Engineer: The surface this nanobody covers is a mostly helical face of an EAL domain-containing protein, with both hydrophobic and charged side chains.

The target is: MSMAFQPIVDNAKHQIYAYEALVRGPKEEPAGFILNQINDRNRYFFDQAARVTAIRLAAELGLSSSDCQTMLSINFMPNAIYNPKTCIRATIEAAKLYHFDLNRLIFEVAEAEKIVDRNHLMNIIDVYRYHGFTIAL

The starting nanobody is: QVQLVESGGGLVQAGGSLRLSCAASGSTDSIFMMGWYRQAPGKQRELVAAILFFGDTLYADSVKGRFTLSRDNAKNTVYLQMNSLKPEDTAVYYCNVLGEDDYWGQGTQVTVSS

Predicted starting complex, target first:
Amino acid sequence: MSMAFQPIVDNAKHQIYAYEALVRGPKEEPAGFILNQINDRNRYFFDQAARVTAIRLAAELGLSSSDCQTMLSINFMPNAIYNPKTCIRATIEAAKLYHFDLNRLIFEVAEAEKIVDRNHLMNIIDVYRYHGFTIAL
Amino acid sequence: QVQLVESGGGLVQAGGSLRLSCAASGSTDSIFMMGWYRQAPGKQRELVAAILFFGDTLYADSVKGRFTLSRDNAKNTVYLQMNSLKPEDTAVYYCNVLGEDDYWGQGTQVTVSS
């Protein structure tokens, strides 16, 4: 698994506001190469692996620097999450390991995700915001 | 539930080596990440090394090049090979298994004498 990073521009300030992490195969294959391998049994694992990989690779590109205010946007799958408190631990540990400020992480609900349980989604949002993450819908 | 069996800790002189082992059994179908944390007296628990189910590894900067994490998928077992040990590596080492739930070993003492 690898990532491509696409800039998100703040048009009012003419500045890059964030980079969106877009999943790719190990040899930079398009996202379909990875997404076609996702099923109900492995969905949680892919969601977690994508978060950790995005943080690691963004840090290797220098985005974790304390002088950098640019956000990192990570797509996630709310329906894959059983316990949001447990699920976010790997993300927090990766961010600590790579010195990535949690306040610079945006979690965006994947566009293809159909929300099955709205109360569960709200609980995920509350847990993530408590830890300082930003959620984009 | 997941049960963890840790082994391999002990006392070793600086520059020496140890190998930690952690075997997971029980409801292991949903394991995402396996690895090791450590906690020295008066310090917070920190990640040492972890391996994702895709095989990708994470290492703390303080152990890169000295420690190697490996996994035997058939046995749901991870091994931490610790080489060139330093007194600063002295801590209780905890096996951690992360899946839908979070599981911790009881901890094993590693003591590195100067």

Analyst: Every structure and binding outcome here is a prediction, not a measurement. Initially, binder Phe32, Phe53 and Phe54 cover the target patch around Phe45, Phe46 and Ala49, while binder Asp102 forms a salt bridge with target Arg89.

Engineer: Could the binder replacements Phe54 to Gln and Asp102 to Tyr weaken the interaction?

Analyst: Yes, they are predicted to weaken it greatly. No reliable pose emerges. Removing both a hydrophobic contact and a charge pair may be responsible.

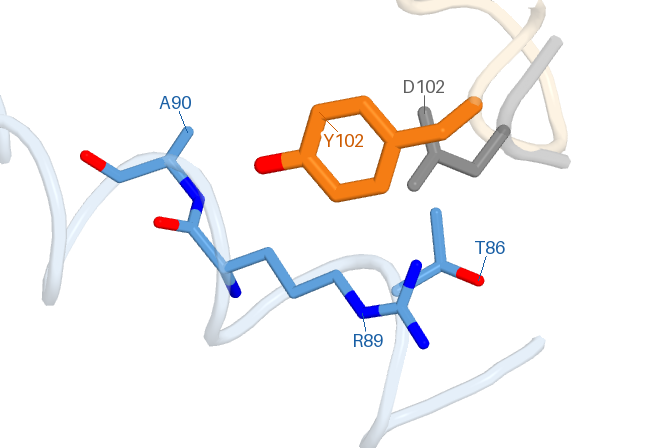
Binder Asp102 to Tyr, with the old side chain gray, the new one orange, and target Thr86, Arg89 and Ala90 blue. Each close-up shows one of several predicted models, with close polar atoms joined by dashes; some don't hold up in repeat predictions, and the text doesn't count them.

Engineer: Choose a label for Asp29 to Asn with Leu58 to Val: beneficial, detrimental or neutral.

Analyst: Neutral, by prediction, so the start remains the current lead. Binder position 29 has little contact either way, and Val58 trades target Val52 and Tyr98 for Leu97, perhaps an even exchange.

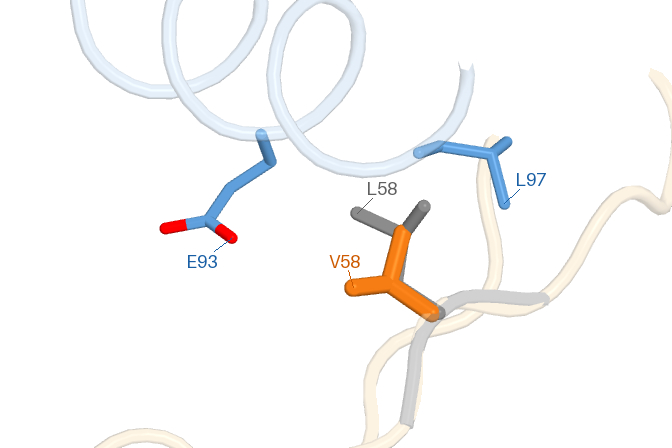
Binder Leu58 to Val near target Glu93 and Leu97, with the old binder overlaid on the new pose.

Engineer: Do Asp29 to Ser, Ser30 to Thr and Asp102 to Phe tend to improve or spoil binding?

Analyst: They tend to spoil predicted binding. Binder Ser30 ordinarily rests against target Phe45, and Asp102 pairs with target Arg89. Losing that charge may matter, but the new pose is too uncertain to say.

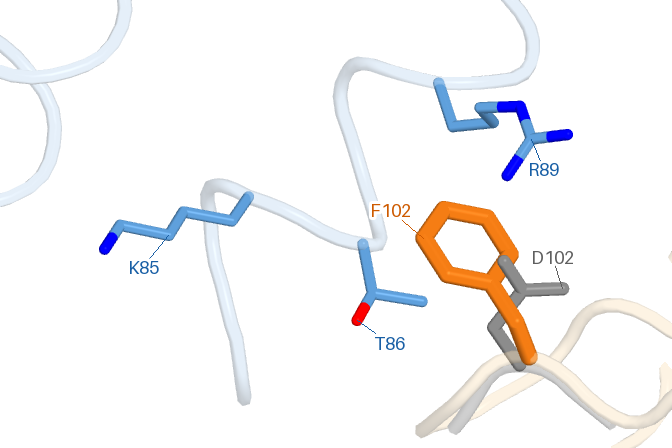
Binder Asp102 to Phe, with target Lys85, Thr86 and Arg89.

Engineer: Does the variant with Leu98 to Phe and Gly99 to Arg hold on more tightly?

Analyst: Seemingly not; its modelled grip loosens sharply. In the current lead, Leu98 grazes target Thr86 and Ala90, and Gly99 makes a backbone hydrogen bond to target Tyr44. The variant has no dependable placement, possibly because the larger side chains crowd this loop.

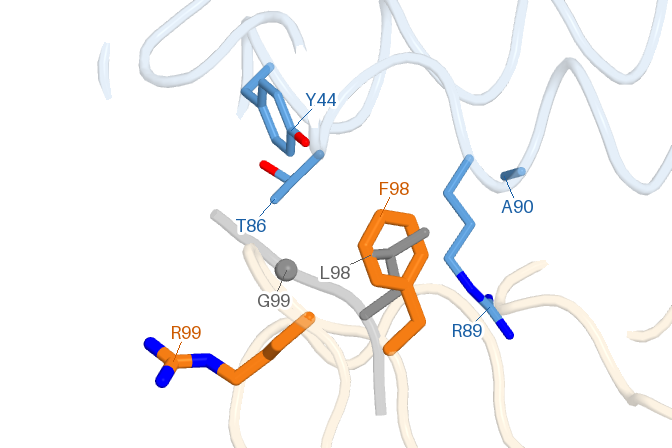
Binder Leu98 to Phe and Gly99 to Arg, with target Tyr44, Thr86, Arg89 and Ala90.

Engineer: Could Ser30 to Gln with Leu58 to Ile weaken the interaction?

Analyst: Unlikely; it is expected to stay similar, and neither is kept. Binder Gln30 only brushes target Arg41 and Phe45. Like valine, Ile58 meets target Leu97 instead of Val52 and Tyr98.

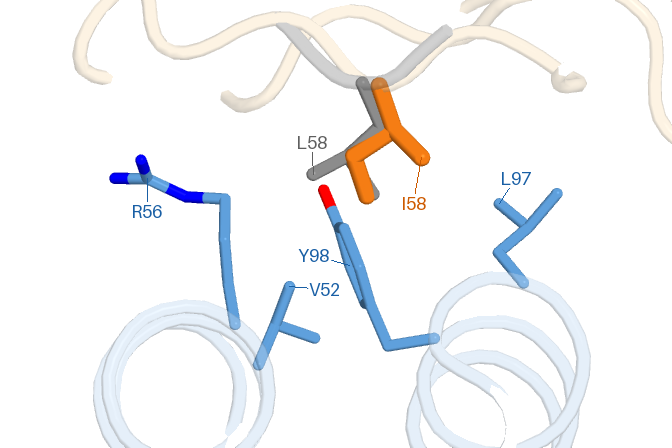
Binder Leu58 to Ile, with target Val52, Arg56, Leu97 and Tyr98.

Engineer: Which label fits Met33 to Trp with Leu58 to Phe?

Analyst: Beneficial, in the prediction, and this becomes the current lead. Binder Trp33 keeps target Ala90 and adds Glu93, while Phe58 spans target Val52, Leu97 and Tyr98. Binder Tyr37 also gains a hydrogen bond to target Arg89. The rings plausibly cover more surface, though neither can be credited alone.

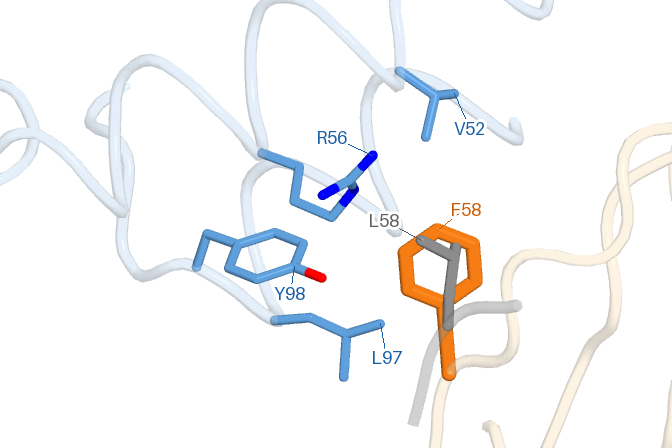
Binder Leu58 to Phe, with target Val52, Arg56, Leu97 and Tyr98.

Engineer: Tell me whether Phe32 to Arg with Leu98 to Phe improves or spoils binding.

Analyst: It spoils computed binding badly, leaving no trustworthy pose. Binder Phe32, in CDR1, normally nestles among target Tyr44, Phe45, Gln48 and Ala90, and Leu98 lies against target Arg89. A charge probably suits that aromatic patch poorly, but Phe98 is also suspect.

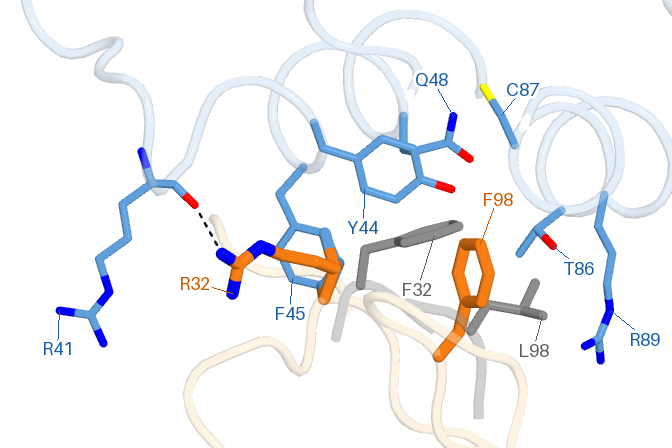
Binder Phe32 to Arg and Leu98 to Phe, with target Tyr44, Phe45, Gln48 and Arg89.

Engineer: Is the hold tighter with Glu100 to His and Asp102 to Leu?

Analyst: Seemingly not; the predicted grip loosens. Binder His100 gains packing against target Tyr44 and Tyr82, but target Arg89 loses both its salt bridge and its hydrogen bond with binder Tyr37. Those losses appear to outweigh the gain.

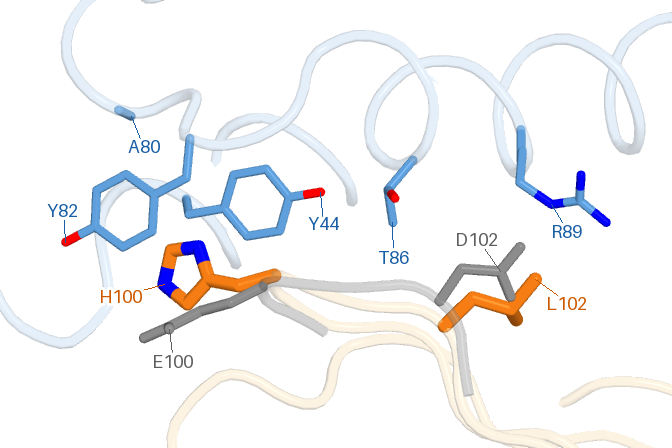
Binder Glu100 to His and Asp102 to Leu, with target Tyr44, Tyr82, Thr86 and Arg89.

Engineer: Could Glu100 to Tyr with Asp101 to Thr weaken the interaction?

Analyst: Yes, weakening is predicted. Binder Tyr100 reaches target Tyr44 while binder Phe32 loses it, suggesting competition between the rings. Thr101 finds no lasting partner, and binder Leu98 comes off target Arg89.

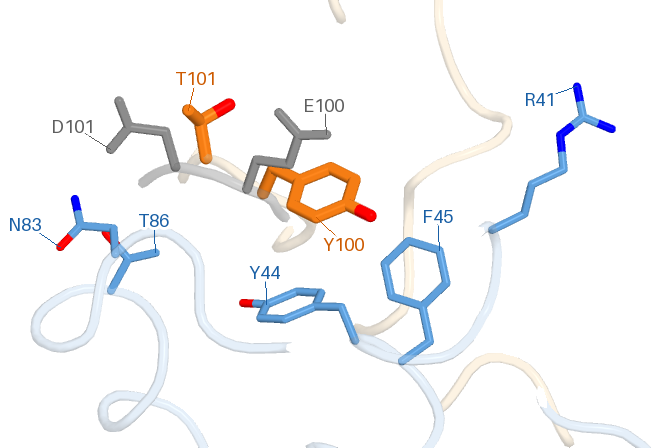
Binder Glu100 to Tyr and Asp101 to Thr, with target Tyr44, Asn83 and Thr86.

Engineer: Is Asp56 to Val with Asp102 to Glu beneficial, detrimental or neutral?

Analyst: Beneficial, as modelled, and both join the current lead. Binder position 56 gives up a salt bridge with target Arg56 to sit against target Ala49 and Val52, nonpolar neighbours that should suit valine. The longer Glu102 preserves the bridge to target Arg89. Either replacement could drive the gain.

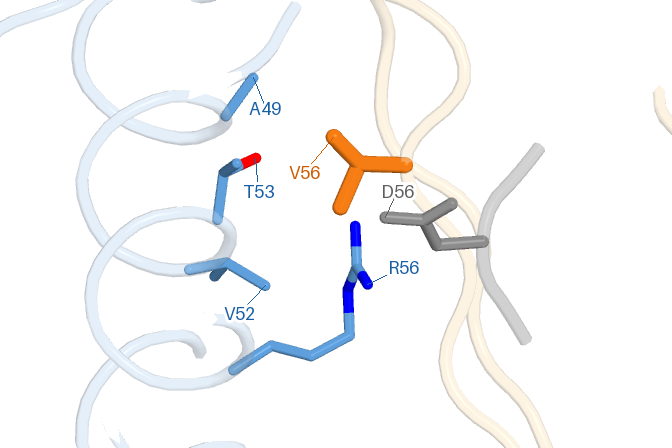
Binder Asp56 to Val, with target Ala49, Val52, Thr53 and Arg56.

Engineer: Do Leu98 to Ile and Asp101 to Ile tend to improve or spoil binding?

Analyst: They are expected to spoil it. Binder Ile98 still meets target Arg89, and position 101 remains peripheral. Target Thr86 loses binder Phe32 but gains a backbone hydrogen bond with binder Glu100. These contacts do not clearly explain the decline.

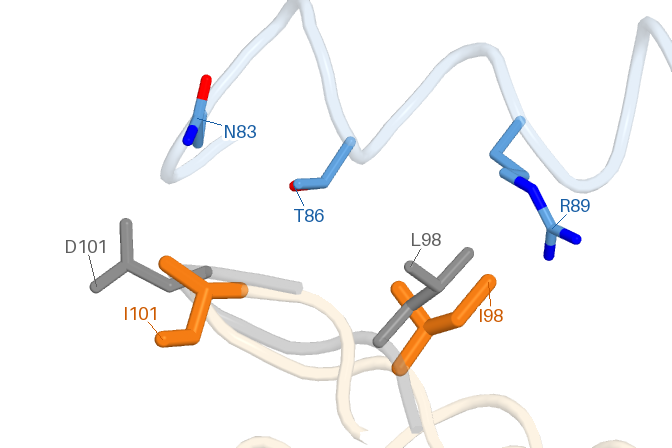
Binder Leu98 to Ile and Asp101 to Ile, with target Asn83, Thr86 and Arg89.

Engineer: Does the variant with Asn96 to Tyr, Leu98 to Phe and Glu100 to Lys hold more tightly?

Analyst: Seemingly not; its computed grip is far looser, with no credible pose. In the current lead, Asn96 and Leu98 lie by target Arg89, and Glu100 engages target Tyr82 and Asn83. Added bulk or reversed charge could disrupt this stretch of CDR3.

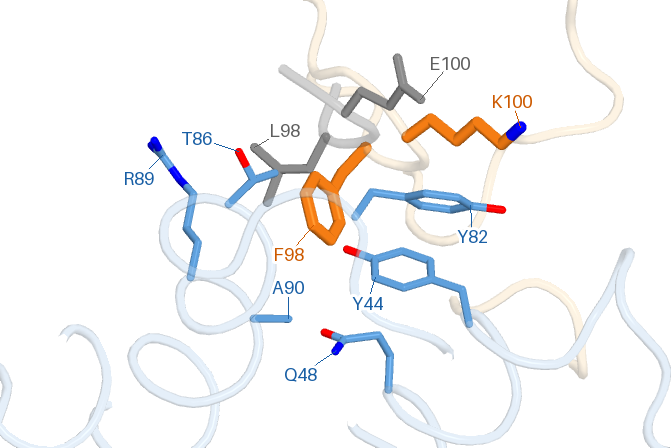
Binder Leu98 to Phe and Glu100 to Lys, with target Tyr44, Tyr82, Thr86 and Arg89.

Engineer: Could Phe54 to Leu, Phe58 to Ile and Gly99 to Ala weaken the interaction?

Analyst: Unlikely; they are predicted to strengthen it greatly, making this the current lead. Binder Leu54 retains only target Phe46, but Ile58 adds target Arg56 and Tyr98 to Val52, Ala94 and Leu97. Ala99 keeps the backbone hydrogen bond to target Thr86. Binder Leu47 and Leu52 gain packing too, so slimmer side chains may let CDR2 settle better. Ile58 appears earlier in a neutral variant, so context may matter.

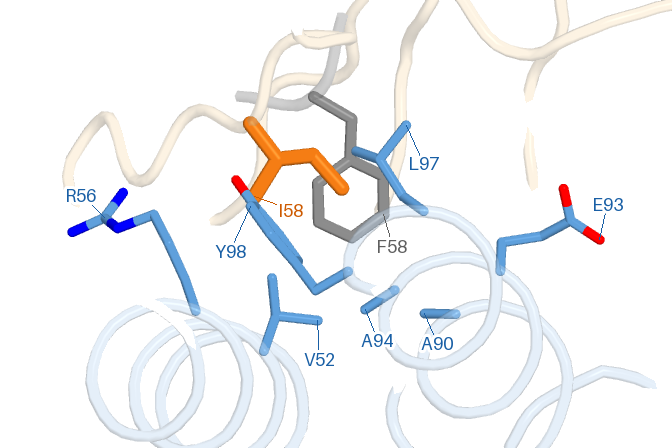
Binder Phe58 to Ile, with target Val52, Arg56, Ala94, Leu97 and Tyr98.

Engineer: Choose a label for Leu54 to Val with Thr57 to His.

Analyst: Strongly detrimental, by prediction. Binder Val54 loses target Phe46, perhaps being too short, and His57 lacks threonine's backbone hydrogen bond to target Arg56. Neighbouring binder Phe53 and Ile58 also shed contacts.

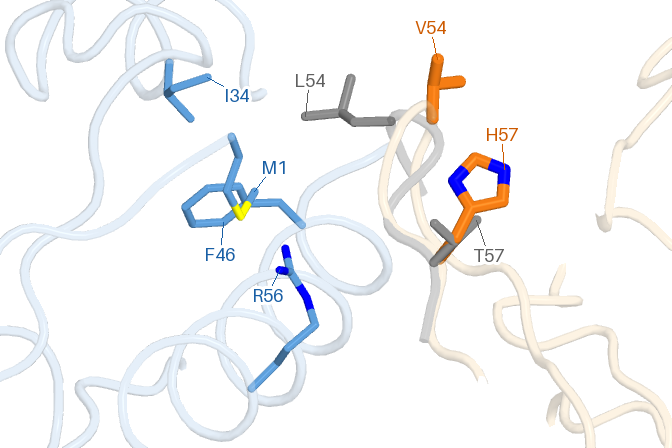
Binder Leu54 to Val and Thr57 to His, with target Met1, Ile34, Phe46 and Arg56.

Engineer: Tell me whether Leu54 to Asn with Glu100 to Asp improves or spoils binding.

Analyst: It spoils modelled binding severely. Binder Asp100 retains the backbone hydrogen bond to target Asn83, but polar Asn54 leaves target Phe46, and binder Val56 and Thr57 lose contacts. That points toward position 54 without isolating it.

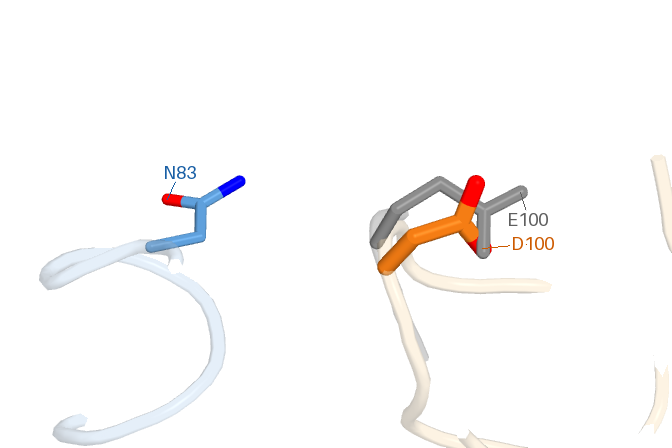
Binder Glu100 to Asp, with target Asn83.

Engineer: Which design is best overall?

Analyst: The one carrying Trp33, Leu54, Val56, Ile58, Ala99 and Glu102, predicted to bind far better than the start.

Its sequence is: QVQLVESGGGLVQAGGSLRLSCAASGSTDSIFWMGWYRQAPGKQRELVAAILFLGVTIYADSVKGRFTLSRDNAKNTVYLQMNSLKPEDTAVYYCNVLAEDEYWGQGTQVTVSS

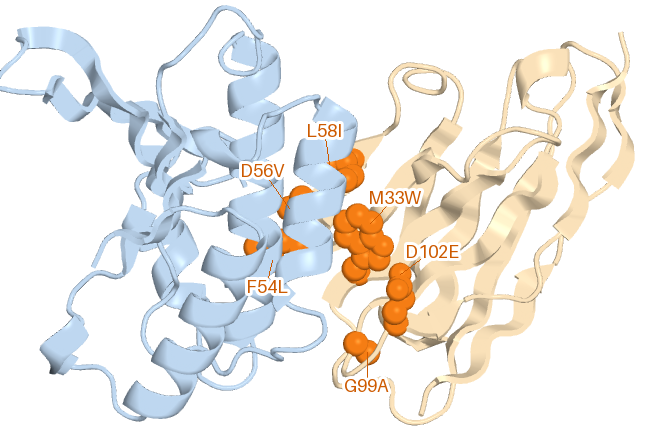
The final complex, with the target pale blue, the binder pale orange and side chains differing from the start as orange spheres.

Engineer: What does this target want from a binder?

Analyst: The predictions favor aromatic binder residues at 32 and 53 around target Phe45, and tryptophan at 33 against target Ala90 and Glu93. They favor hydrophobic CDR2 side chains: Leu54 reaching target Phe46, Leu52 and Val56 by target Ala49, and Ile58 among target Val52, Leu97 and Tyr98. In CDR3, they favor Leu98 and an acidic residue at 102 facing target Arg89, with a small residue at 99.

Because the replacements come in groups, the cautions are inferences: in the binder, avoid arginine at 32 or 99, phenylalanine at 98, short or polar residues at 54, and losing the negative charge at 102.